# Designing a minibinder for a DUF3800 domain-containing protein from Sulfolobaceae

Target sequence: MNNYYIFVDESYDNEVFVLGVVWVRSLKEVIRIKGNALKVLGKKDHNFHYSDDNEKIKSIFLTEILLSPVNYGIVLFKVPPKTCREYAKYYVSDIVRVLPLTKSLLNIYVKGLKYWISKSCNILAEAAALGIENENAVRLRLNFNKEERAGLEVADYIASTFRMCIRTRFEFCDELSSKVKFIYRV

Starting binder sequence: MEKILKLVLEELKNMSLEDAIETAEFLIEIYKKKEKRLKNGEEKKEFKEMIEVLQDKIILFEDEIRRR

Predicted complex (target, then binder):
């Protein structure tokens, strides 16, 4: 059974709600992306966050992501999740259904919405994960170490860049779109 | 499995009756699909039991709504 690490993060505004879904065979892949970006920036460490990062940082990290062999897909919402039930459905159940992976152990790292990070949401997300019905085994991970956080930073960038590409076309949009493995509309 | 179900049942008490019903229905739908695909009889029984518990709760919640 193949082992996968799946990182899920959101990006949203008043009009668009996007989940970035990134998957890799080894945490080393996302660690390398982050390390390469840090080396170019001349920094020992940095917490990459698209909305906080300046244009130079964005360009460097996004370049490293797009040069890498990481896989990603997009989930689009018309209406943002409002309840822990919707969070559990969209971040766990629907993602597992659309991932092009079979006969695998899926370690799914979910950074919850700021409004929904609670004991209730975690319980419902774990309860939903028990019932996932395909050939995969699912392990939901709601706590993250530094290495796993690098994967979530990549997911943040994928989600945020795709959201910006919906609104305004810019130099990274064509390459981002050409490498997308799926776009799932809720 | 029984541990997560107990936690779910406690969380349903912290919701409105309407939200609790919708949450239980969401889980039942997921568990029914899983139960249908399972080949292991013991695992199928565990999911069937969880479905039955949630269905019973929905009945109780619906009855409480009617009494309001």
């Amino acid at each position: 059974m193949n082992n996968y690490y799946i990182f899920v993060d959101e990006s949203y505004d008043n009009e668009v709600f996007v989940l970035g879904v990134v998957w890799v065979r080894s945490l080393k892949e996302v660690i390398r992306i982050k390390g390469n970006a840090l080396k170019v920036l001349g920094k020992k460490d940095h917490n990459f966050h698209y909305s906080d990062d300046n244009e130079k940082i964005k360009s460097i990290f996004l370049t490293e992501i797009l040069l890498s062999p990481v896989n990603y897909g997009i989930v689009l919402f018309k209406v943002p999740p409002k309840t822990c039930r919707e969070y559990a459905k969209y971040y766990v159940s629907d993602i597992v259904r659309v991932l092009p992976l079979t006969k695998s152990l899926l370690n799914i790292y979910v950074k919850g919405l700021k409004y929904w990070i609670s004991k209730s949401c975690n319980i419902l997300a774990e309860a939903a994960a028990l019932g996932i019905e395909n050939e995969n085994a699912v392990r939901l991970r709601l706590n993250f170490n530094k290495e796993e956080r690098a994967g979530l930073e990549v997911a943040d960038y994928i989600a945020s860049t795709f959201r910006m590409c919906i609104r305004t076309r810019f130099e990274f949009c064509d390459e981002l779109s050409s490498k997308v493995k799926f776009i799932y509309r809720v | 499995m029984e541990k997560i179900l107990k936690l779910v049942l406690e969380e349903l008490k912290n919701m409105s009756l309407e939200d609790a019903i919708e949450t239980a229905e969401f889980l039942i739908e997921i568990y029914k699909k899983k139960e249908k695909r399972l080949k292991n009889g013991e695992e199928k029984k565990e999911f069937k039991e969880m479905i039955e518990v949630l269905q019973d709760k929905i009945i109780l919640f619906e009855d409480e709504i009617r009494r309001r």

Every structure and outcome here is computed, so each verdict is a prediction rather than a laboratory measurement.

## The binder's second helix and target R85

What happens when the starting binder takes D19A and L27I, both in helix 2?

Prediction: a loss. Originally, D19 grazes target R85 and L27 rests against target A127. The mutant cannot be placed reliably on the target, so contacts cannot tell us which mutation matters. The starting design remains the running best.

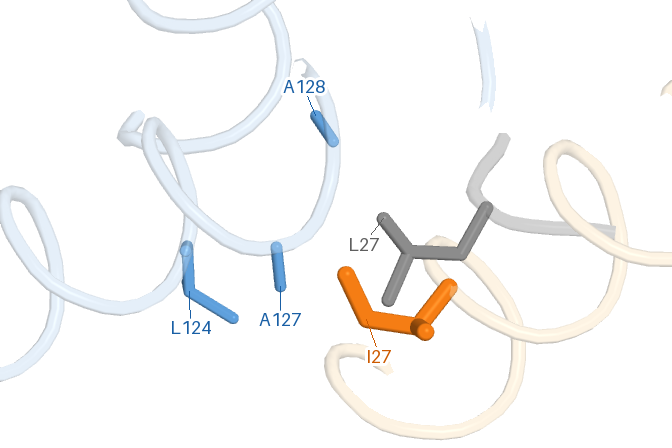
Binder L27I near target L124, A127 and A128, with the old side chain gray, the new one orange and target residues blue. Dashes in these pictures mark polar contacts in a single prediction; the description keeps to bonds found in a majority of the models.

What about lengthening the acid with D19E and enlarging a ring with F26W, in the same helix?

Prediction: a gain. E19 reaches target T83 and forms a salt bridge with target R85, plausibly thanks to its extra carbon. W26 meets the same target residues as F26: R85, A88, K89 and A128. Binder E22 stops nestling against R85 but keeps its salt bridge. Either mutation could be responsible, and both enter the running best.

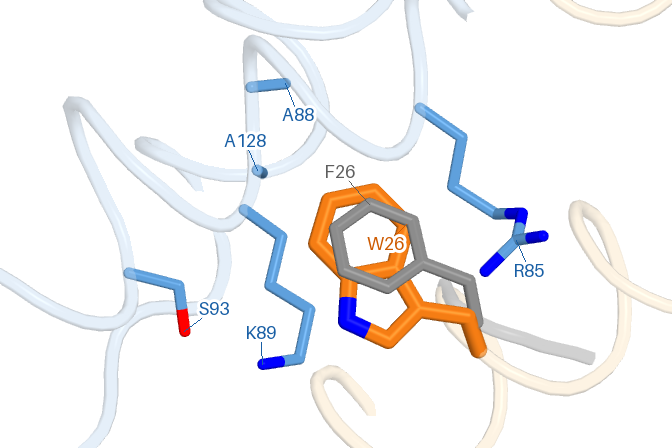
Binder F26W with target R85, A88, K89, S93 and A128.

What does reversing a helix 2 charge with E22K do?

Prediction: a large gain. E22's salt bridge with target R85 disappears, and K22 lies against that arginine despite their like charges. The contacts alone do not explain this result. Perhaps lysine relieves repulsion with binder E19, one turn away, while E19 still pairs with R85. K22 is carried forward.

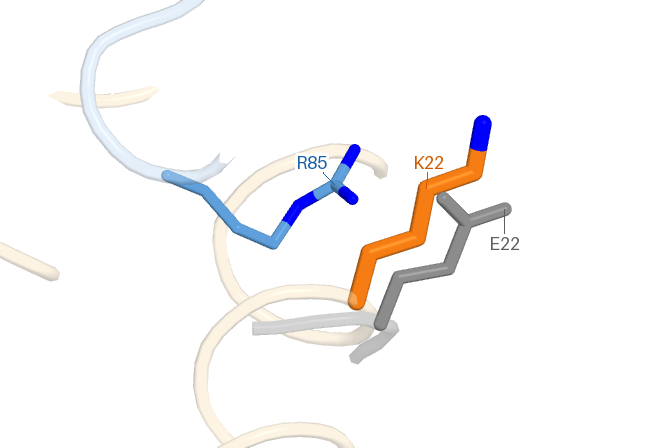
Binder E22K beside target R85.

## Around the target helix from S120 to I132

How does the binder fare with I4F in helix 1 and F47Q in helix 3?

Prediction: far below the running best. F4 adds target L130 to I4's contacts with target E126 and A127, but Q47 gives up F47's hold on target L130 and G131. Binder Y31 also loses its snug fit against A127, although binder K34 gains a hydrogen bond to L130's backbone. Losing nonpolar cover is a plausible cost.

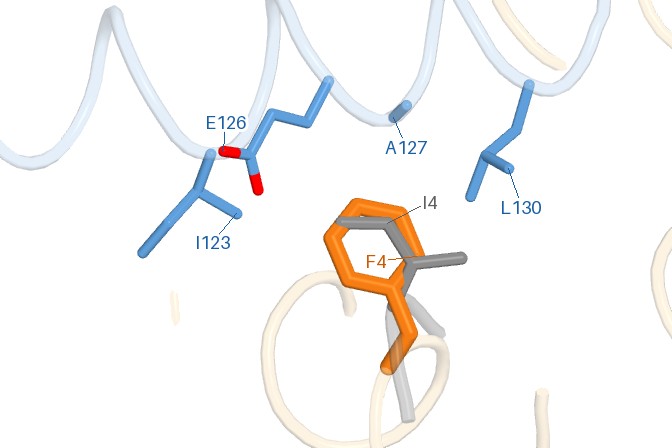
Binder I4F with target I123, E126, A127 and L130.

Suppose helix 1 takes V8E and helix 2 takes R37Q?

Prediction: a large loss. V8 lightly brushes target I123 and A127, while R37 forms a salt bridge with target E133. The mutant has no dependable placement. Either putting charge near a nonpolar patch or removing the ion pair could be the cause.

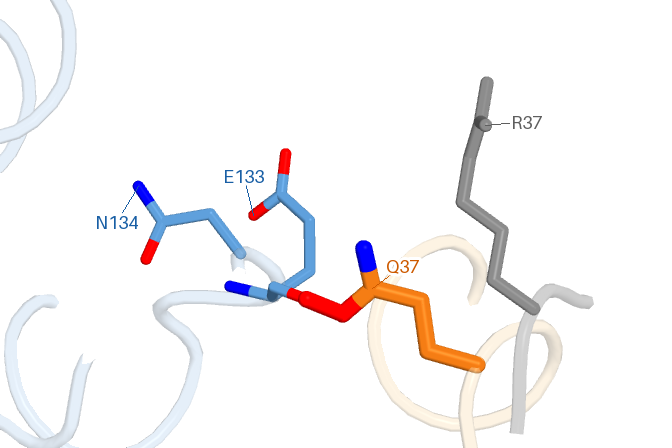
Binder R37Q near target E133 and N134.

What if I4F is paired with K34N, in helix 2?

Prediction: the mutant scores far lower. The binder also adopts a different pose. Position 4 leaves target E126 and A127 for F162, C165 and I166. Position 34 leaves target G131, and its asparagine hydrogen bonds to the backbone of target I166 and R167. These contacts describe another arrangement and say little about the original site.

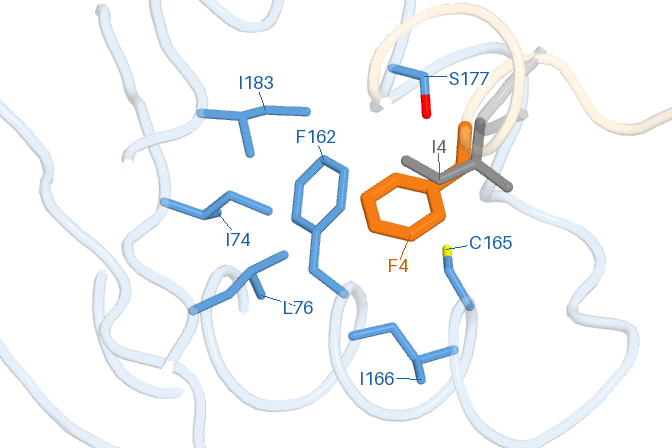
Binder I4F, with the old binder laid onto the new pose, near target residues including F162, C165 and I166.

## The target loop at T83

How does tyrosine do at binder position 19, through E19Y?

Prediction: a large loss. E19 hydrogen bonds to target T83 and pairs with target R85. Y19 still touches T83 and finds a hydrogen bond to the backbone of target C84, but it cannot form the salt bridge. Binder K22 also leaves R85, and binder R37 loses its bridge to target E133. The ring apparently cannot replace the charge.

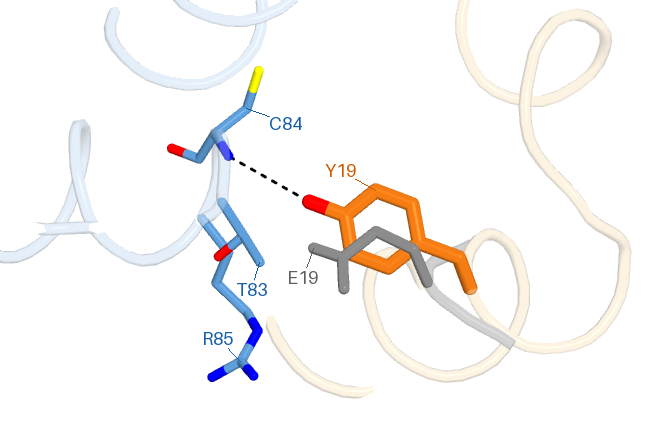
Binder E19Y with target T83, C84 and R85.

And removing that side chain with E19G?

Prediction: again far below the running best. G19 keeps neither the T83 nor the R85 interaction with the target. Elsewhere, binder I30 reaches target I132, and binder K34 replaces R37 as the salt bridge partner of target E133. Glycine may loosen the helix, but the missing carboxylate is a cause that fits both glycine and tyrosine.

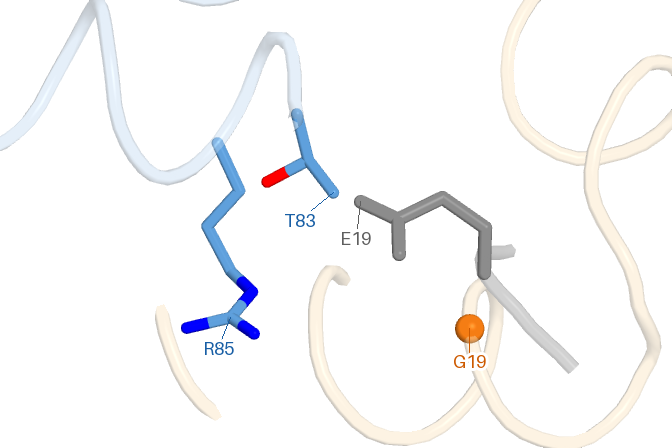
Binder E19G near target T83 and R85.

## Target I123, L124 and their neighbors

What follows from L7K in helix 1 together with I30L in helix 2?

Prediction: essentially no change. K7 touches target I123 as L7 does, presumably using its hydrocarbon stem. L30 keeps target A128 and trades G131 for I132. Target E133 again switches its salt bridge from binder R37 to K34. Neither mutation is adopted.

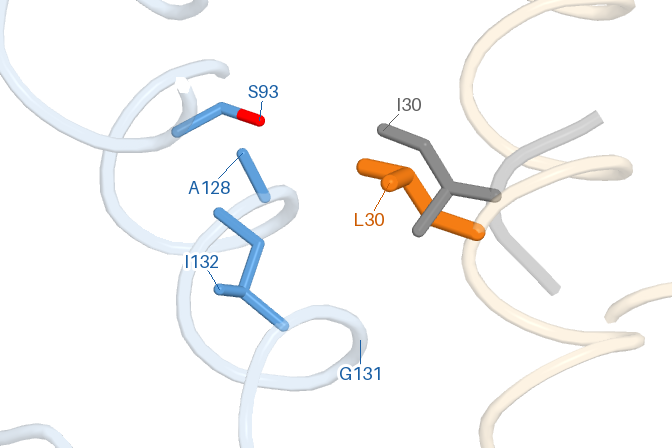
Binder I30L with target S93, A128, G131 and I132.

How does E11Y, in helix 1, compare?

Prediction: it scores far below the running best. E11 hydrogen bonds to target S120 and leans on S120 and I123. Y11 loses that bond and the I123 contact, lying instead against target C84, S120 and L124. Binder W26 and L27 also reach L124. The added contacts apparently cannot make up for what glutamate supplies.

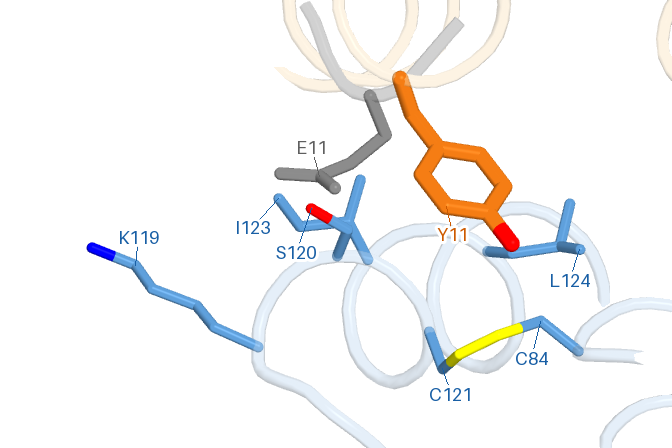
Binder E11Y among target C84, K119, S120, C121, I123 and L124.

What do two smaller side chains in helix 2, T23S and E35A, bring?

Prediction: a gain. T23 sits against target L124, whereas S23 only skims L124 and R85. Position 35 has no persistent target contact in either form. The contacts leave this gain unexplained, though serine might ease crowding or alanine might stabilize the helix. Both mutations join the running best.

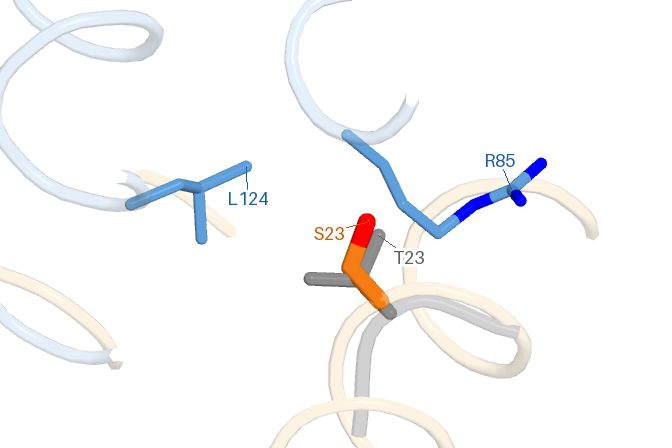
Binder T23S near target R85 and L124.

## The binder's first and third helices

What happens with I4F plus I51A, in helix 3?

Prediction: a loss. I4 now contacts target A127 and L130, and F4 adds E126. Position 51 makes no lasting target contact before or after. Binder S23 settles against target L124, but binder L7 loses target I123, hinting that helix 1 sits differently.

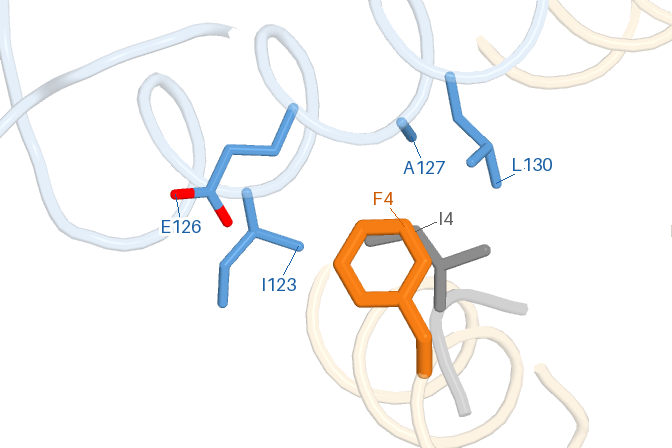
Binder I4F beside target I123, E126, A127 and L130.

What about combining I4F and L7K within helix 1?

Prediction: this mutant scores below the running best. F4 again adds target E126, and K7 preserves the contact with target I123. Since L7K appeared in an earlier neutral pair, suspicion falls on F4, though this pairing cannot establish that.

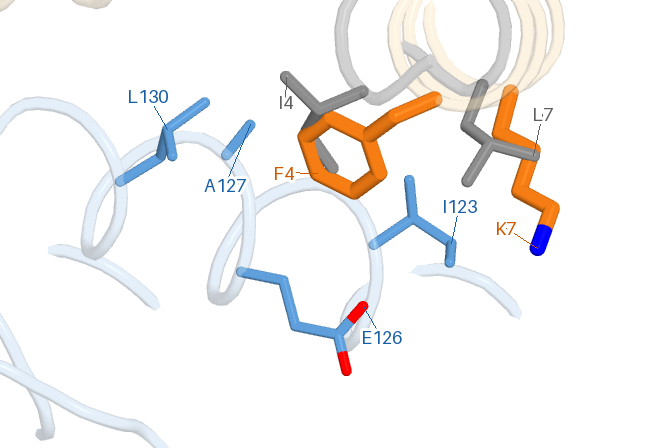
Binder I4F and L7K with target I123, E126, A127 and L130.

How do L7I and F47M, both nonpolar swaps, fare?

Prediction: a large loss. I7 still meets target I123, but M47 only brushes target L130, where F47 covers L130 and G131. Binder K34 gains a hydrogen bond to L130's backbone, while binder E19 loses its bond to target T83. A flat ring may suit the surface over glycine, which has no side chain, although L7I could contribute to the loss.

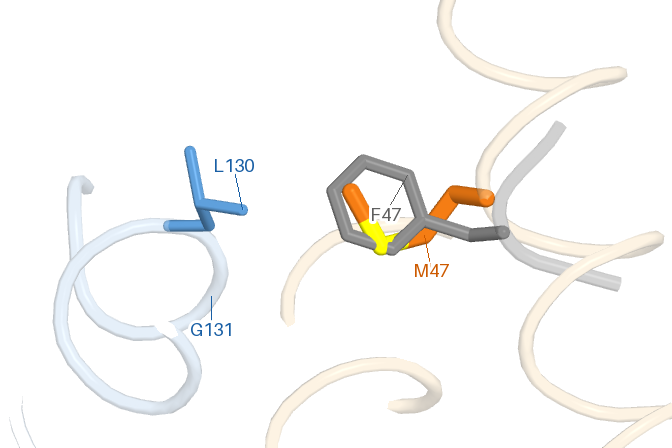
Binder F47M near target L130 and G131.

What does I4F do alone?

Prediction: a loss. F4 retains target A127 and L130 and adds E126, yet binder E19's distant hydrogen bond to target T83 disappears. The larger ring may nudge the binder out of position. This cost could account for the I51A and L7K pairings, while the larger drops with F47Q and K34N suggest that those partners matter too.

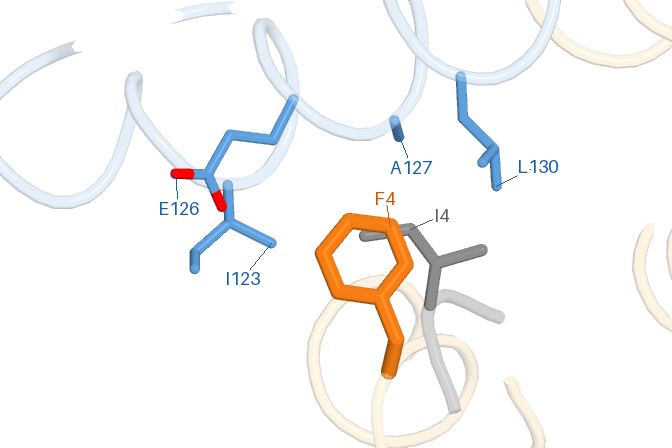
Binder I4F against target I123, E126, A127 and L130.

## The binder's second and third helices

Suppose K22D restores an acid in helix 2 while F47L changes helix 3?

Prediction: far below the running best. D22 forms a salt bridge with target R85, but binder E19 loses both its own bridge and its hydrogen bond to target T83. L47 no longer holds target L130 or G131. New contacts from binder E11, S23 and W26 to target K119, L124 and S93, respectively, do not compensate. Competition between the acids and loss of the ring are both plausible causes.

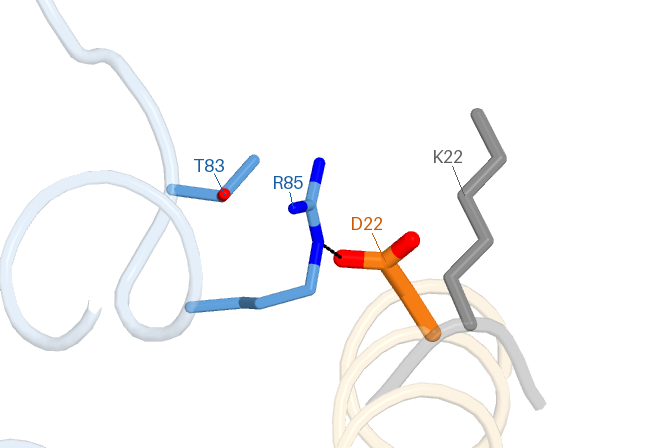
Binder K22D with target T83 and R85.

What comes of trimming helix 3 with I51A and F61L?

Prediction: about level with the running best. Neither position consistently touches the target, before or after, which probably explains the tolerance. The running best is kept.

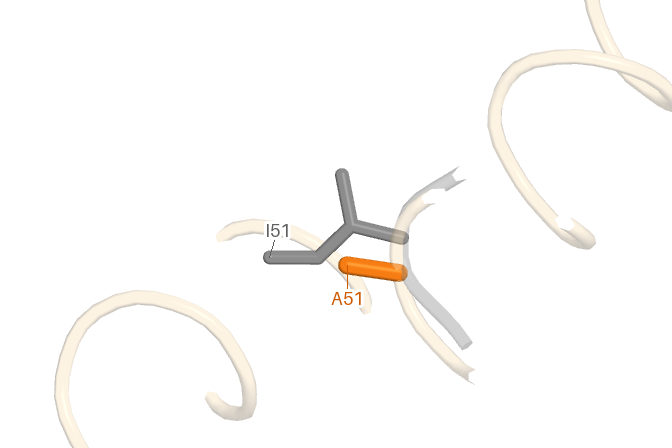
Binder I51A, with no target residue close enough to be drawn.

How does the binder respond to L7I in helix 1 with L27D in helix 2?

Prediction: a large loss. L7 ordinarily meets target I123, and L27 covers target A127 and A128, but this mutant yields no trustworthy arrangement. Burying aspartate against alanines would probably be costly. However, L7I appears only in pairs with large losses, so it cannot be cleared.

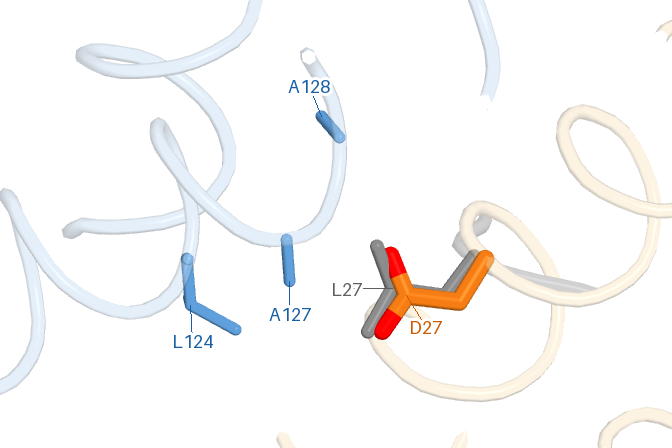
Binder L27D, laid onto the earlier design's pose, near target L124, A127 and A128.

## The whole interface

The overall best carries D19E, E22K, T23S, F26W and E35A. It scores far above the start, and its interface is predicted with confidence.

Final binder sequence: MEKILKLVLEELKNMSLEEAIKSAEWLIEIYKKKAKRLKNGEEKKEFKEMIEVLQDKIILFEDEIRRR

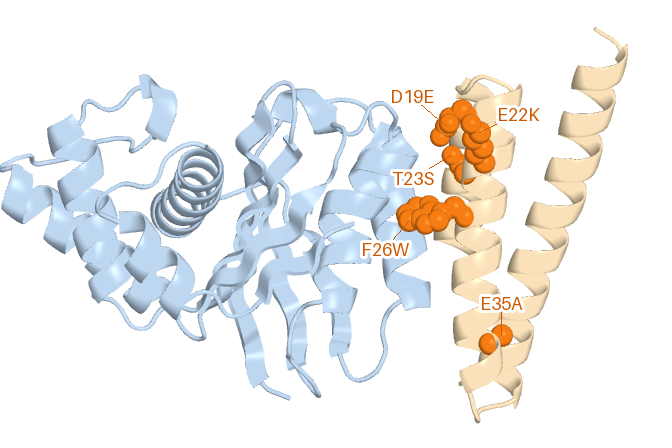
The final complex, with the target pale blue, the binder pale orange and side chains that differ from the start as orange spheres.

What does this target want from a binder? The predictions favor nonpolar cover along its helix from I123 to I132, supplied by binder I4, L7, M15, L27, I30 and F47, with Y31 hydrogen bonding to target A127's backbone and K34 resting on target G131. Binder W26 lays a ring across target R85, A88, K89 and A128.

Single mutations give the clearest advice. They favor glutamate at binder position 19 for target T83 and R85, lysine over glutamate at 22, glutamate over tyrosine at 11 beside target S120, and isoleucine over phenylalanine at 4. Paired mutations more tentatively support phenylalanine at 47, leucine at 27, and small side chains at 23 and 35. The predictions argue against acids facing the nonpolar patch, a second acid beside binder E19, and extra bulk in helix 1, even when it adds contacts.